# Nanobody changes at the surface of a DUF4440 domain-containing protein

The nanobody covered a patch of a DUF4440 domain-containing protein where the end of a helix and its adjoining loop lay beside several strands. All structures and effects described here were computed, and none was confirmed by experiment.

Target sequence: MNNDSTVIKELEAQRYLAMRQGDLPAFERLSHPQLTYVHSNGVQDSLSSYLSKCRDGLYVYHRIDHLIHQVRCSGDTALVFGEMSADITSHGVAKTIHNRTLTVWVKAGLQWQFFAYHPTPMAKPSAL

Starting nanobody: EVQLVESGGGLVQAGGSLRLSCVASGITISNIILAWYRQPPGNERDWVATIMKGLTVYADSVKGRFTVSRDNAKNTLYLQMNSLEPEDTATYYCWDYRRRIWGQGTLVTVSS

Modelled complex:
Amino acid sequence: MNNDSTVIKELEAQRYLAMRQGDLPAFERLSHPQLTYVHSNGVQDSLSSYLSKCRDGLYVYHRIDHLIHQVRCSGDTALVFGEMSADITSHGVAKTIHNRTLTVWVKAGLQWQFFAYHPTPMAKPSAL
Amino acid sequence: EVQLVESGGGLVQAGGSLRLSCVASGITISNIILAWYRQPPGNERDWVATIMKGLTVYADSVKGRFTVSRDNAKNTLYLQMNSLEPEDTATYYCWDYRRRIWGQGTLVTVSS
Repeated sequence: MNNDSTVIKELEAQRYLAMRQGDLPAFERLSHPQLTYVHSNGVQDSLSSYLSKCRDGLYVYHRIDHLIHQVRCSGDTALVFGEMSADITSHGVAKTIHNRTLTVWVKAGLQWQFFAYHPTPMAKPSAL
Repeated sequence: EVQLVESGGGLVQAGGSLRLSCVASGITISNIILAWYRQPPGNERDWVATIMKGLTVYADSVKGRFTVSRDNAKNTLYLQMNSLEPEDTATYYCWDYRRRIWGQGTLVTVSS
């Protein structure tokens, strides 16, 4: 059993749960201070700007489903290749999104931190 | 101190209608983000609908059949369910997005 892979899968699930529940303190605790969060429309947020927009109700996740295809660990870096599907409201506009995803986690000391997120839009999910 | 209490669940025949209520206490429901979720027997909670200021959003499975509204004077969130199907059988919960508070739920059973 690859212990890091199991830990990363759990952290990825916790991240999506925090997003869906609007649990901003949990999202912040999971995140590296220098997080780069790219949205499927190309907009980029830092940790602080992402949290601020969530706090202001500009990003609301009504439903999130995700699937992890592969976790690749190398030293203190883990790459998560997957898919996600969500019903969201962004800046007052409701939409459904489907993305192939790359999530990067980095280990700082003893803890893995969410470091980067980069989605690619899909026409439809493969298994979601 | 903040509570959400659902009511109005029961047994209904397929094709029927039912209105659920979620009465809030300890908060004012105007302009906050509230949602309905449901948990079918043996399954996880599924999103049904969300209401926020100026917008209501529905899951595809309920669009056109379910309507969310709120009555600020009664501090109550409603879910009007029409054209009910057996697949709508579930315990229905209201959810306060920002406070992350669930109600206790109300059971809806749709018989064929």

Numbering was sequential along each chain, without an antibody scheme. At the start, the binder's CDR3 residues W95, Y97 and R100 met target Q21, G22, D23 and V60. Its CDR2 residues T50, M52 and V57 lay against target H62, T89 and A94, while framework Y37 and W47 reached target R20, H62, R63 and D87. Each round altered the incumbent, the best design up to that point, and was compared with it.

## Round 1: Y97→F and R100→S

Together, Y97→F and R100→S in CDR3 were predicted to diminish binding sharply. Binder Y97 had rested against target G22 and V60, and R100 had formed a salt bridge with target D23. The changes removed a hydroxyl and a positive charge. The variant could not be placed reliably, and the starting design stayed.

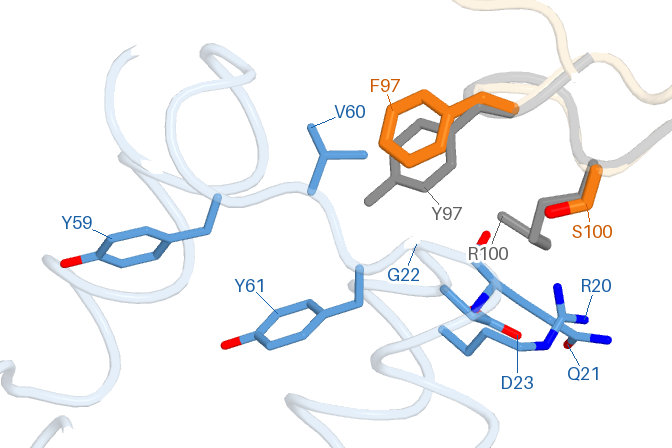
Y97→F and R100→S, laid onto the earlier pose near target G22, D23 and V60, with old side chains gray, new ones orange and target residues blue. These views use one predicted model apiece and draw its polar contacts as dashes; the discussion ignores those that don't recur across predictions.

## Round 2: Y97→F and R100→G

Pairing Y97→F with R100→G also left predicted binding greatly reduced. Glycine offered no side chain to target Q21 or D23, and again no dependable pose emerged. The shared phenylalanine and the loss of arginine could not be separated as causes.

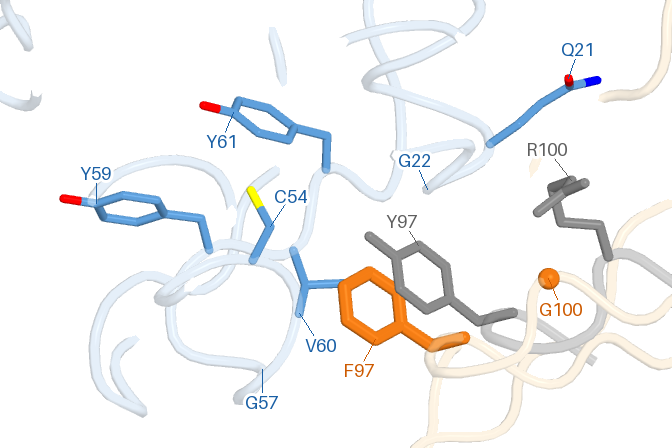
Y97→F and R100→G near target Q21, G22 and V60.

## Round 3: R100→I

R100→I alone was predicted to be damaging. Isoleucine still touched target Q21 and D23 but could not form the salt bridge. New hydrogen bonds from binder Y97 and R98 to the backbone of target M19 and R55, respectively, apparently did not compensate in this setting. R100 was retained.

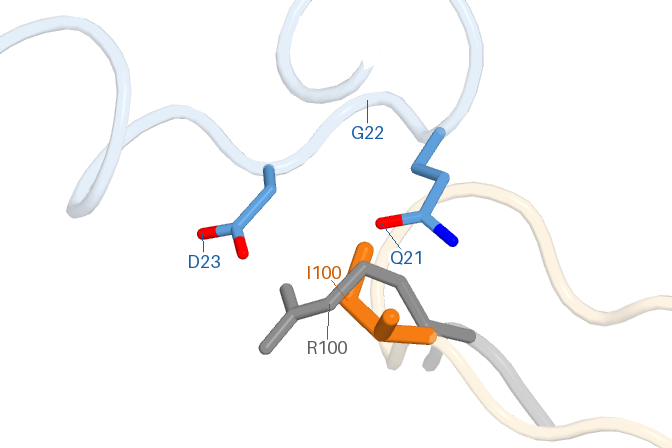
R100→I beside target Q21, G22 and D23.

## Round 4: I33→Y

With I33→Y in CDR1, predicted binding was strongly reduced, and the change was discarded. Isoleucine had only grazed target V60, whereas tyrosine pressed against it. That closer contact did not explain the loss, although the ring may have been too bulky for the site.

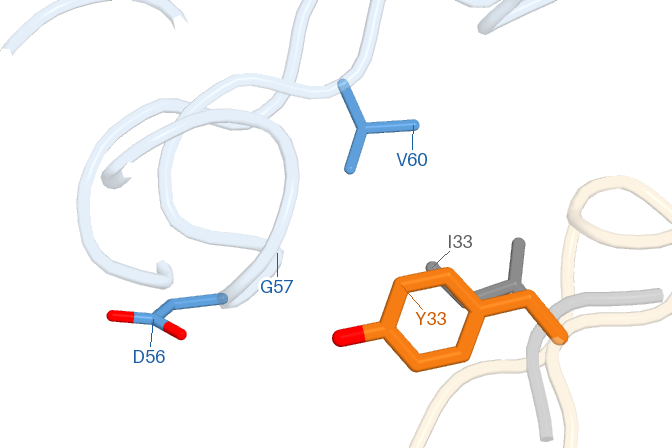
I33→Y near target D56, G57 and V60.

## Round 5: L55→Y

The CDR2 change L55→Y was predicted to be highly damaging. Leucine had made glancing contact with target T89, G92 and A94, around a loop between strands. The tyrosine variant had no reliable placement, perhaps because a large ring fitted poorly there, so leucine stayed.

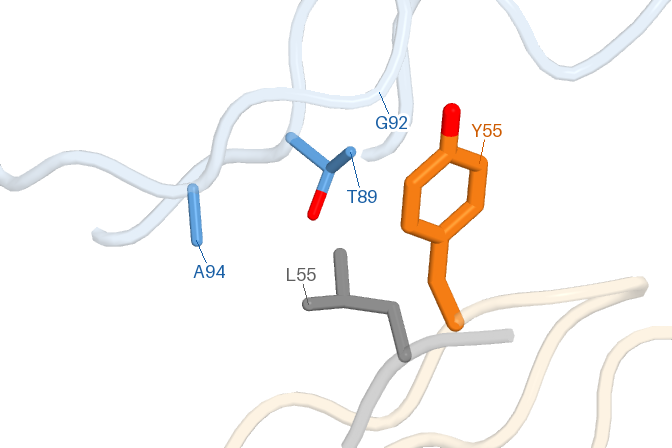
L55→Y near target T89, G92 and A94.

## Round 6: Y97→R

Y97→R in CDR3 was predicted to boost binding. Arginine kept tyrosine's contact with target V60, gave up that with G22 and hydrogen-bonded to the backbone of target R20. Backbone carbonyls exposed at a helix end generally suit a positively charged donor. This probably outweighed the loss of binder Y37's bond to the target H62 backbone and W47's contact with target R63. The variant became the incumbent.

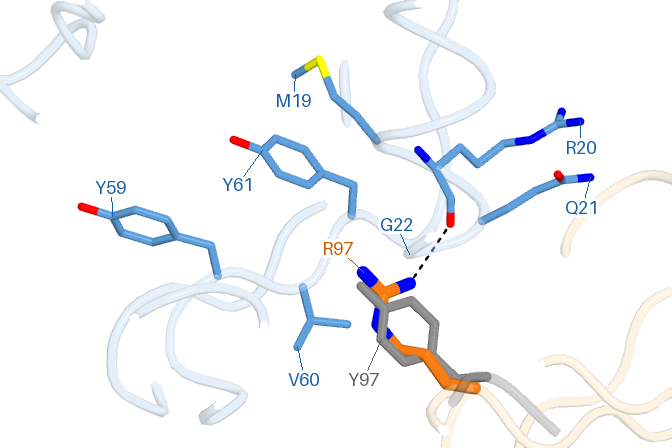
Y97→R near target M19, R20, V60 and Y61.

## Round 7: R100→I

With R97 present, R100→I was predicted to be tolerated, leaving binding about unchanged. Isoleucine touched target Q21 and D23 without a salt bridge. Binder R97 shifted its backbone hydrogen bond from target R20 to C54, and the framework contacts lost in round 6 returned. The contrast with round 3 suggested that the salt bridge's value depended on its surroundings. The incumbent kept R100.

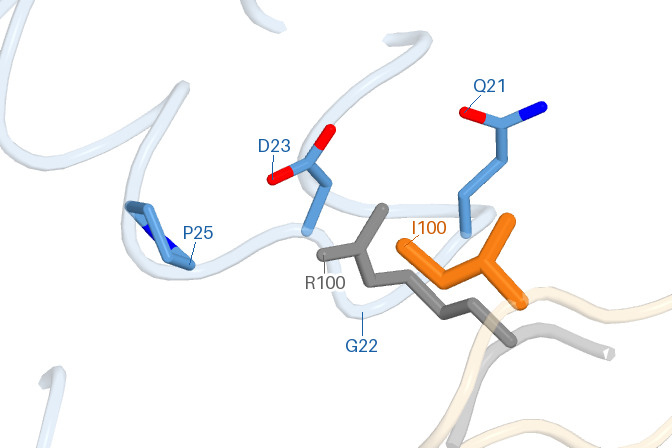
R100→I near target Q21, D23 and P25.

## Round 8: L55→Q

Predicted binding was reduced by L55→Q in CDR2. In place of leucine's light contacts, glutamine hydrogen-bonded to the backbone of target G92, and binder Y37, W47 and M52 also gained contacts. These gains did not account for the result, though removing water from a polar amide may have been costly. The change was dropped.

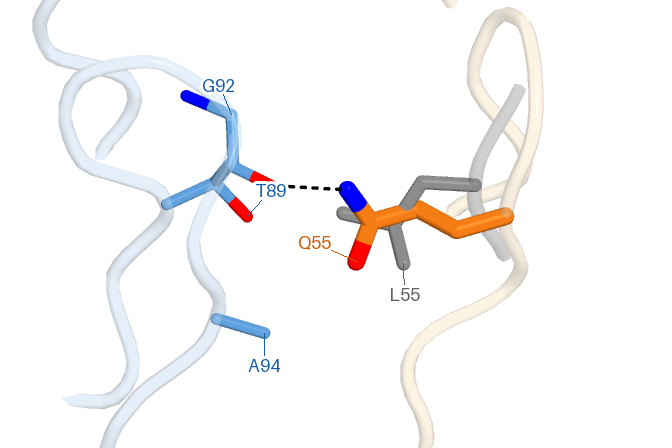
Q55 from the L55→Q change, near target T89, G92 and A94.

## Round 9: L55→Y and V57→T

The CDR2 pair L55→Y and V57→T was predicted to diminish binding severely. Binder V57 had nestled against target H62 and A94, and threonine brought a hydroxyl to that position. No trustworthy pose was obtained. Because L55→Y had been damaging by itself earlier, threonine's role remained unclear, and neither was kept.

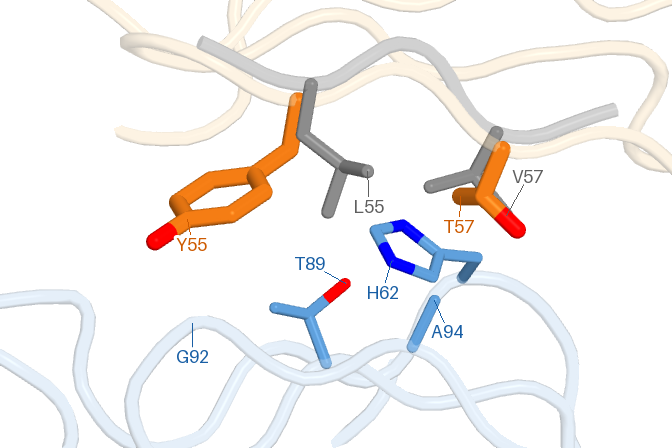
L55→Y and V57→T near target H62, T89, G92 and A94.

## Round 10: I33→R and V57→E

Combining I33→R in CDR1 with V57→E in CDR2 was predicted to be very damaging. Both put charges where nonpolar side chains had faced the target, at V60 and at H62 and A94, respectively. The binder's placement became uncertain. Burying either charge could have been responsible, and the incumbent stood.

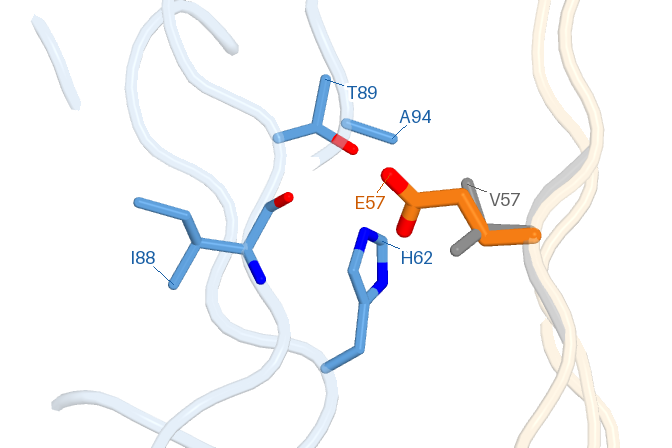
V57→E, laid onto the earlier pose near target H62, T89 and A94.

## Round 11: L55→I and R97→T

For L55→I in CDR2 with R97→T in CDR3, predicted binding was much reduced. Isoleucine, like leucine, only brushed target G92 and A94. The short threonine skimmed target Q21 and G22, losing arginine's bond to the R20 backbone and its contact with V60. That loss was a plausible cause, though neither change was isolated. Both were set aside.

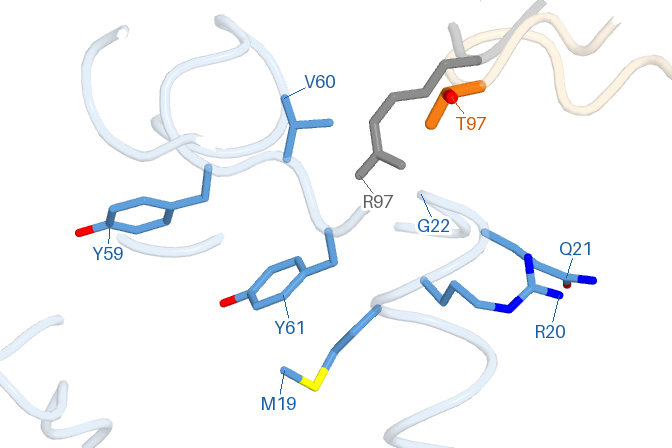
R97→T near target R20, Q21, G22 and V60.

## Round 12: I32→G and L55→V

Together, I32→G in CDR1 and L55→V in CDR2 were predicted to be advantageous. Binder position 32 made no lasting target contact before or after. The smaller valine settled against target T89 and G92, which leucine had merely brushed, and binder I33 and M52 closed onto target V60. A snugger fit at position 55, a more flexible CDR1 or both could have contributed. The pair entered the incumbent, in which R97 hydrogen-bonded to the backbone of target M19, R20 and Y61.

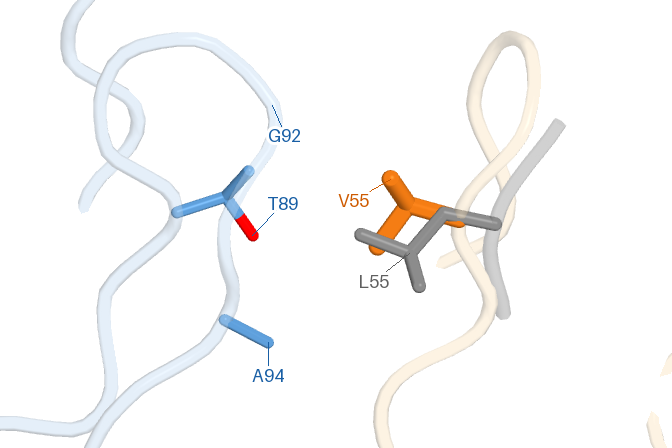
L55→V beside target T89, G92 and A94.

## Round 13: R97→K

R97→K in CDR3 was predicted to diminish binding. Lysine preserved the charge, the contact with target V60 and the bond to the R20 backbone, but lost the bonds to M19 and Y61. Arginine's broad guanidinium group seemed better able to bridge helix and strand, and it was retained.

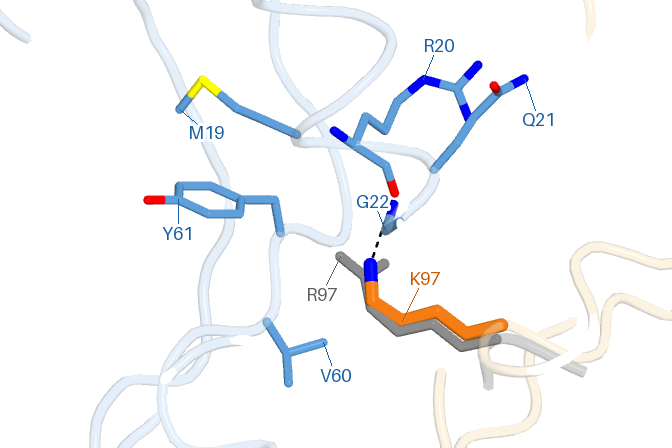
R97→K near target M19, R20, V60 and Y61.

## Round 14: V57→F

Predicted binding fell steeply with V57→F in CDR2. Phenylalanine met target H62 and A94 as valine had, but binder V55 lost its hold on target T89 and G92. The larger ring may have pushed that part of CDR2 away. V57 stayed.

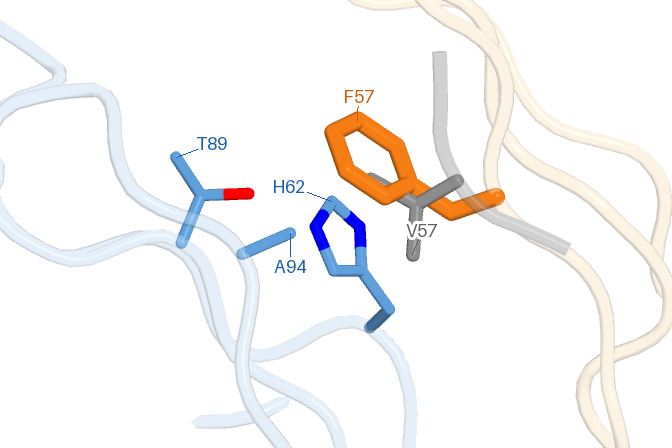
V57→F near target H62, T89 and A94.

## Round 15: R97→Y

The reversion R97→Y was predicted to be damaging. Tyrosine still lay against target V60 but made none of arginine's backbone hydrogen bonds. In agreement with round 6, nonpolar contact alone appeared to serve this site less well, and R97 remained.

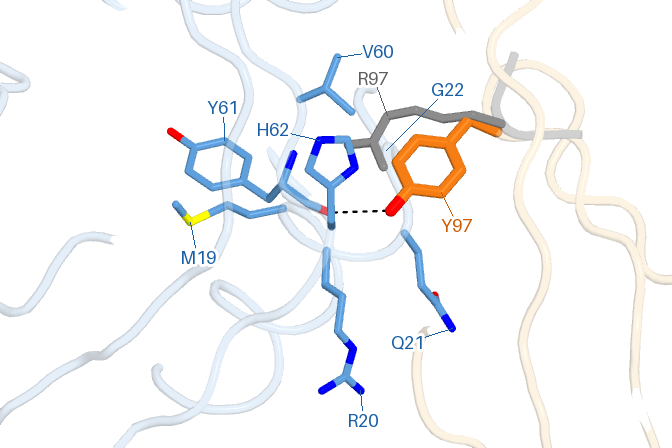
R97→Y near target M19, R20, V60 and Y61.

## Round 16: T50→L and R97→L

With T50→L in CDR2 and R97→L in CDR3, predicted binding was reduced. Binder L50 met target T89 instead of hydrogen-bonding to H62, and L97 kept only the contact with target V60. The pose shifted: binder I33 and M52 left target V60 for D56 and G57, and W47 lost target D87. Either set of missing hydrogen bonds could have mattered, and the incumbent was unchanged.

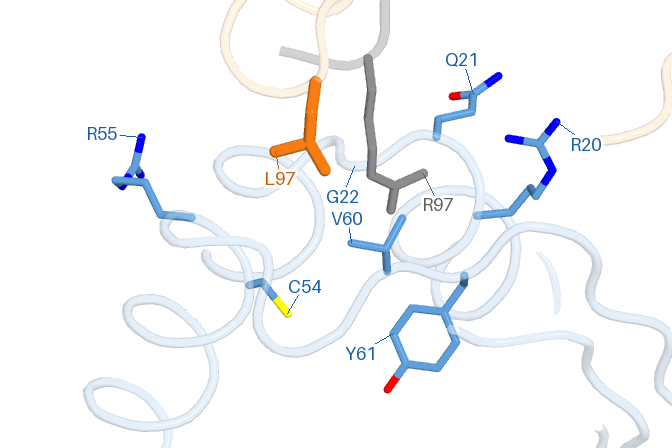
R97→L near target R20, V60 and Y61.

## The final design and the target's preferences

The best design came from round 12 and carried I32→G, L55→V and Y97→R. Its interface was modelled confidently, and its predicted binding was greatly improved over the start.

Final nanobody: EVQLVESGGGLVQAGGSLRLSCVASGITISNGILAWYRQPPGNERDWVATIMKGVTVYADSVKGRFTVSRDNAKNTLYLQMNSLEPEDTATYYCWDRRRRIWGQGTLVTVSS

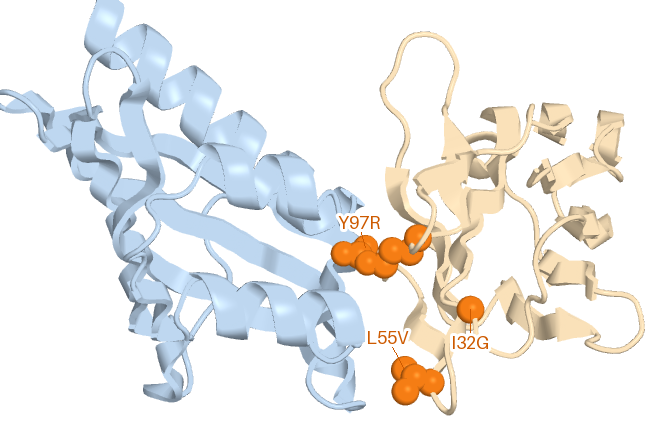
The final complex, with the target pale blue, the binder pale orange and side chains that differ from the start as orange spheres.

The predictions favored arginine at binder position 97, linking the backbone of target M19, R20 and Y61 while resting on V60. Lysine and tyrosine were poorer substitutes. They also favored compact nonpolar side chains: I33 against target V60, V57 against H62 and A94, and V55, introduced together with G32, against T89 and G92.

Binder W47, M52 and W95, never varied, supplied further packing, and T50 hydrogen-bonded to target H62. R100 paired with target D23, although isoleucine was tolerated there once R97 was present. The predictions disfavored aromatic rings at binder positions 33, 55 and 57, glutamine at 55, and charges introduced at 33 and 57 together.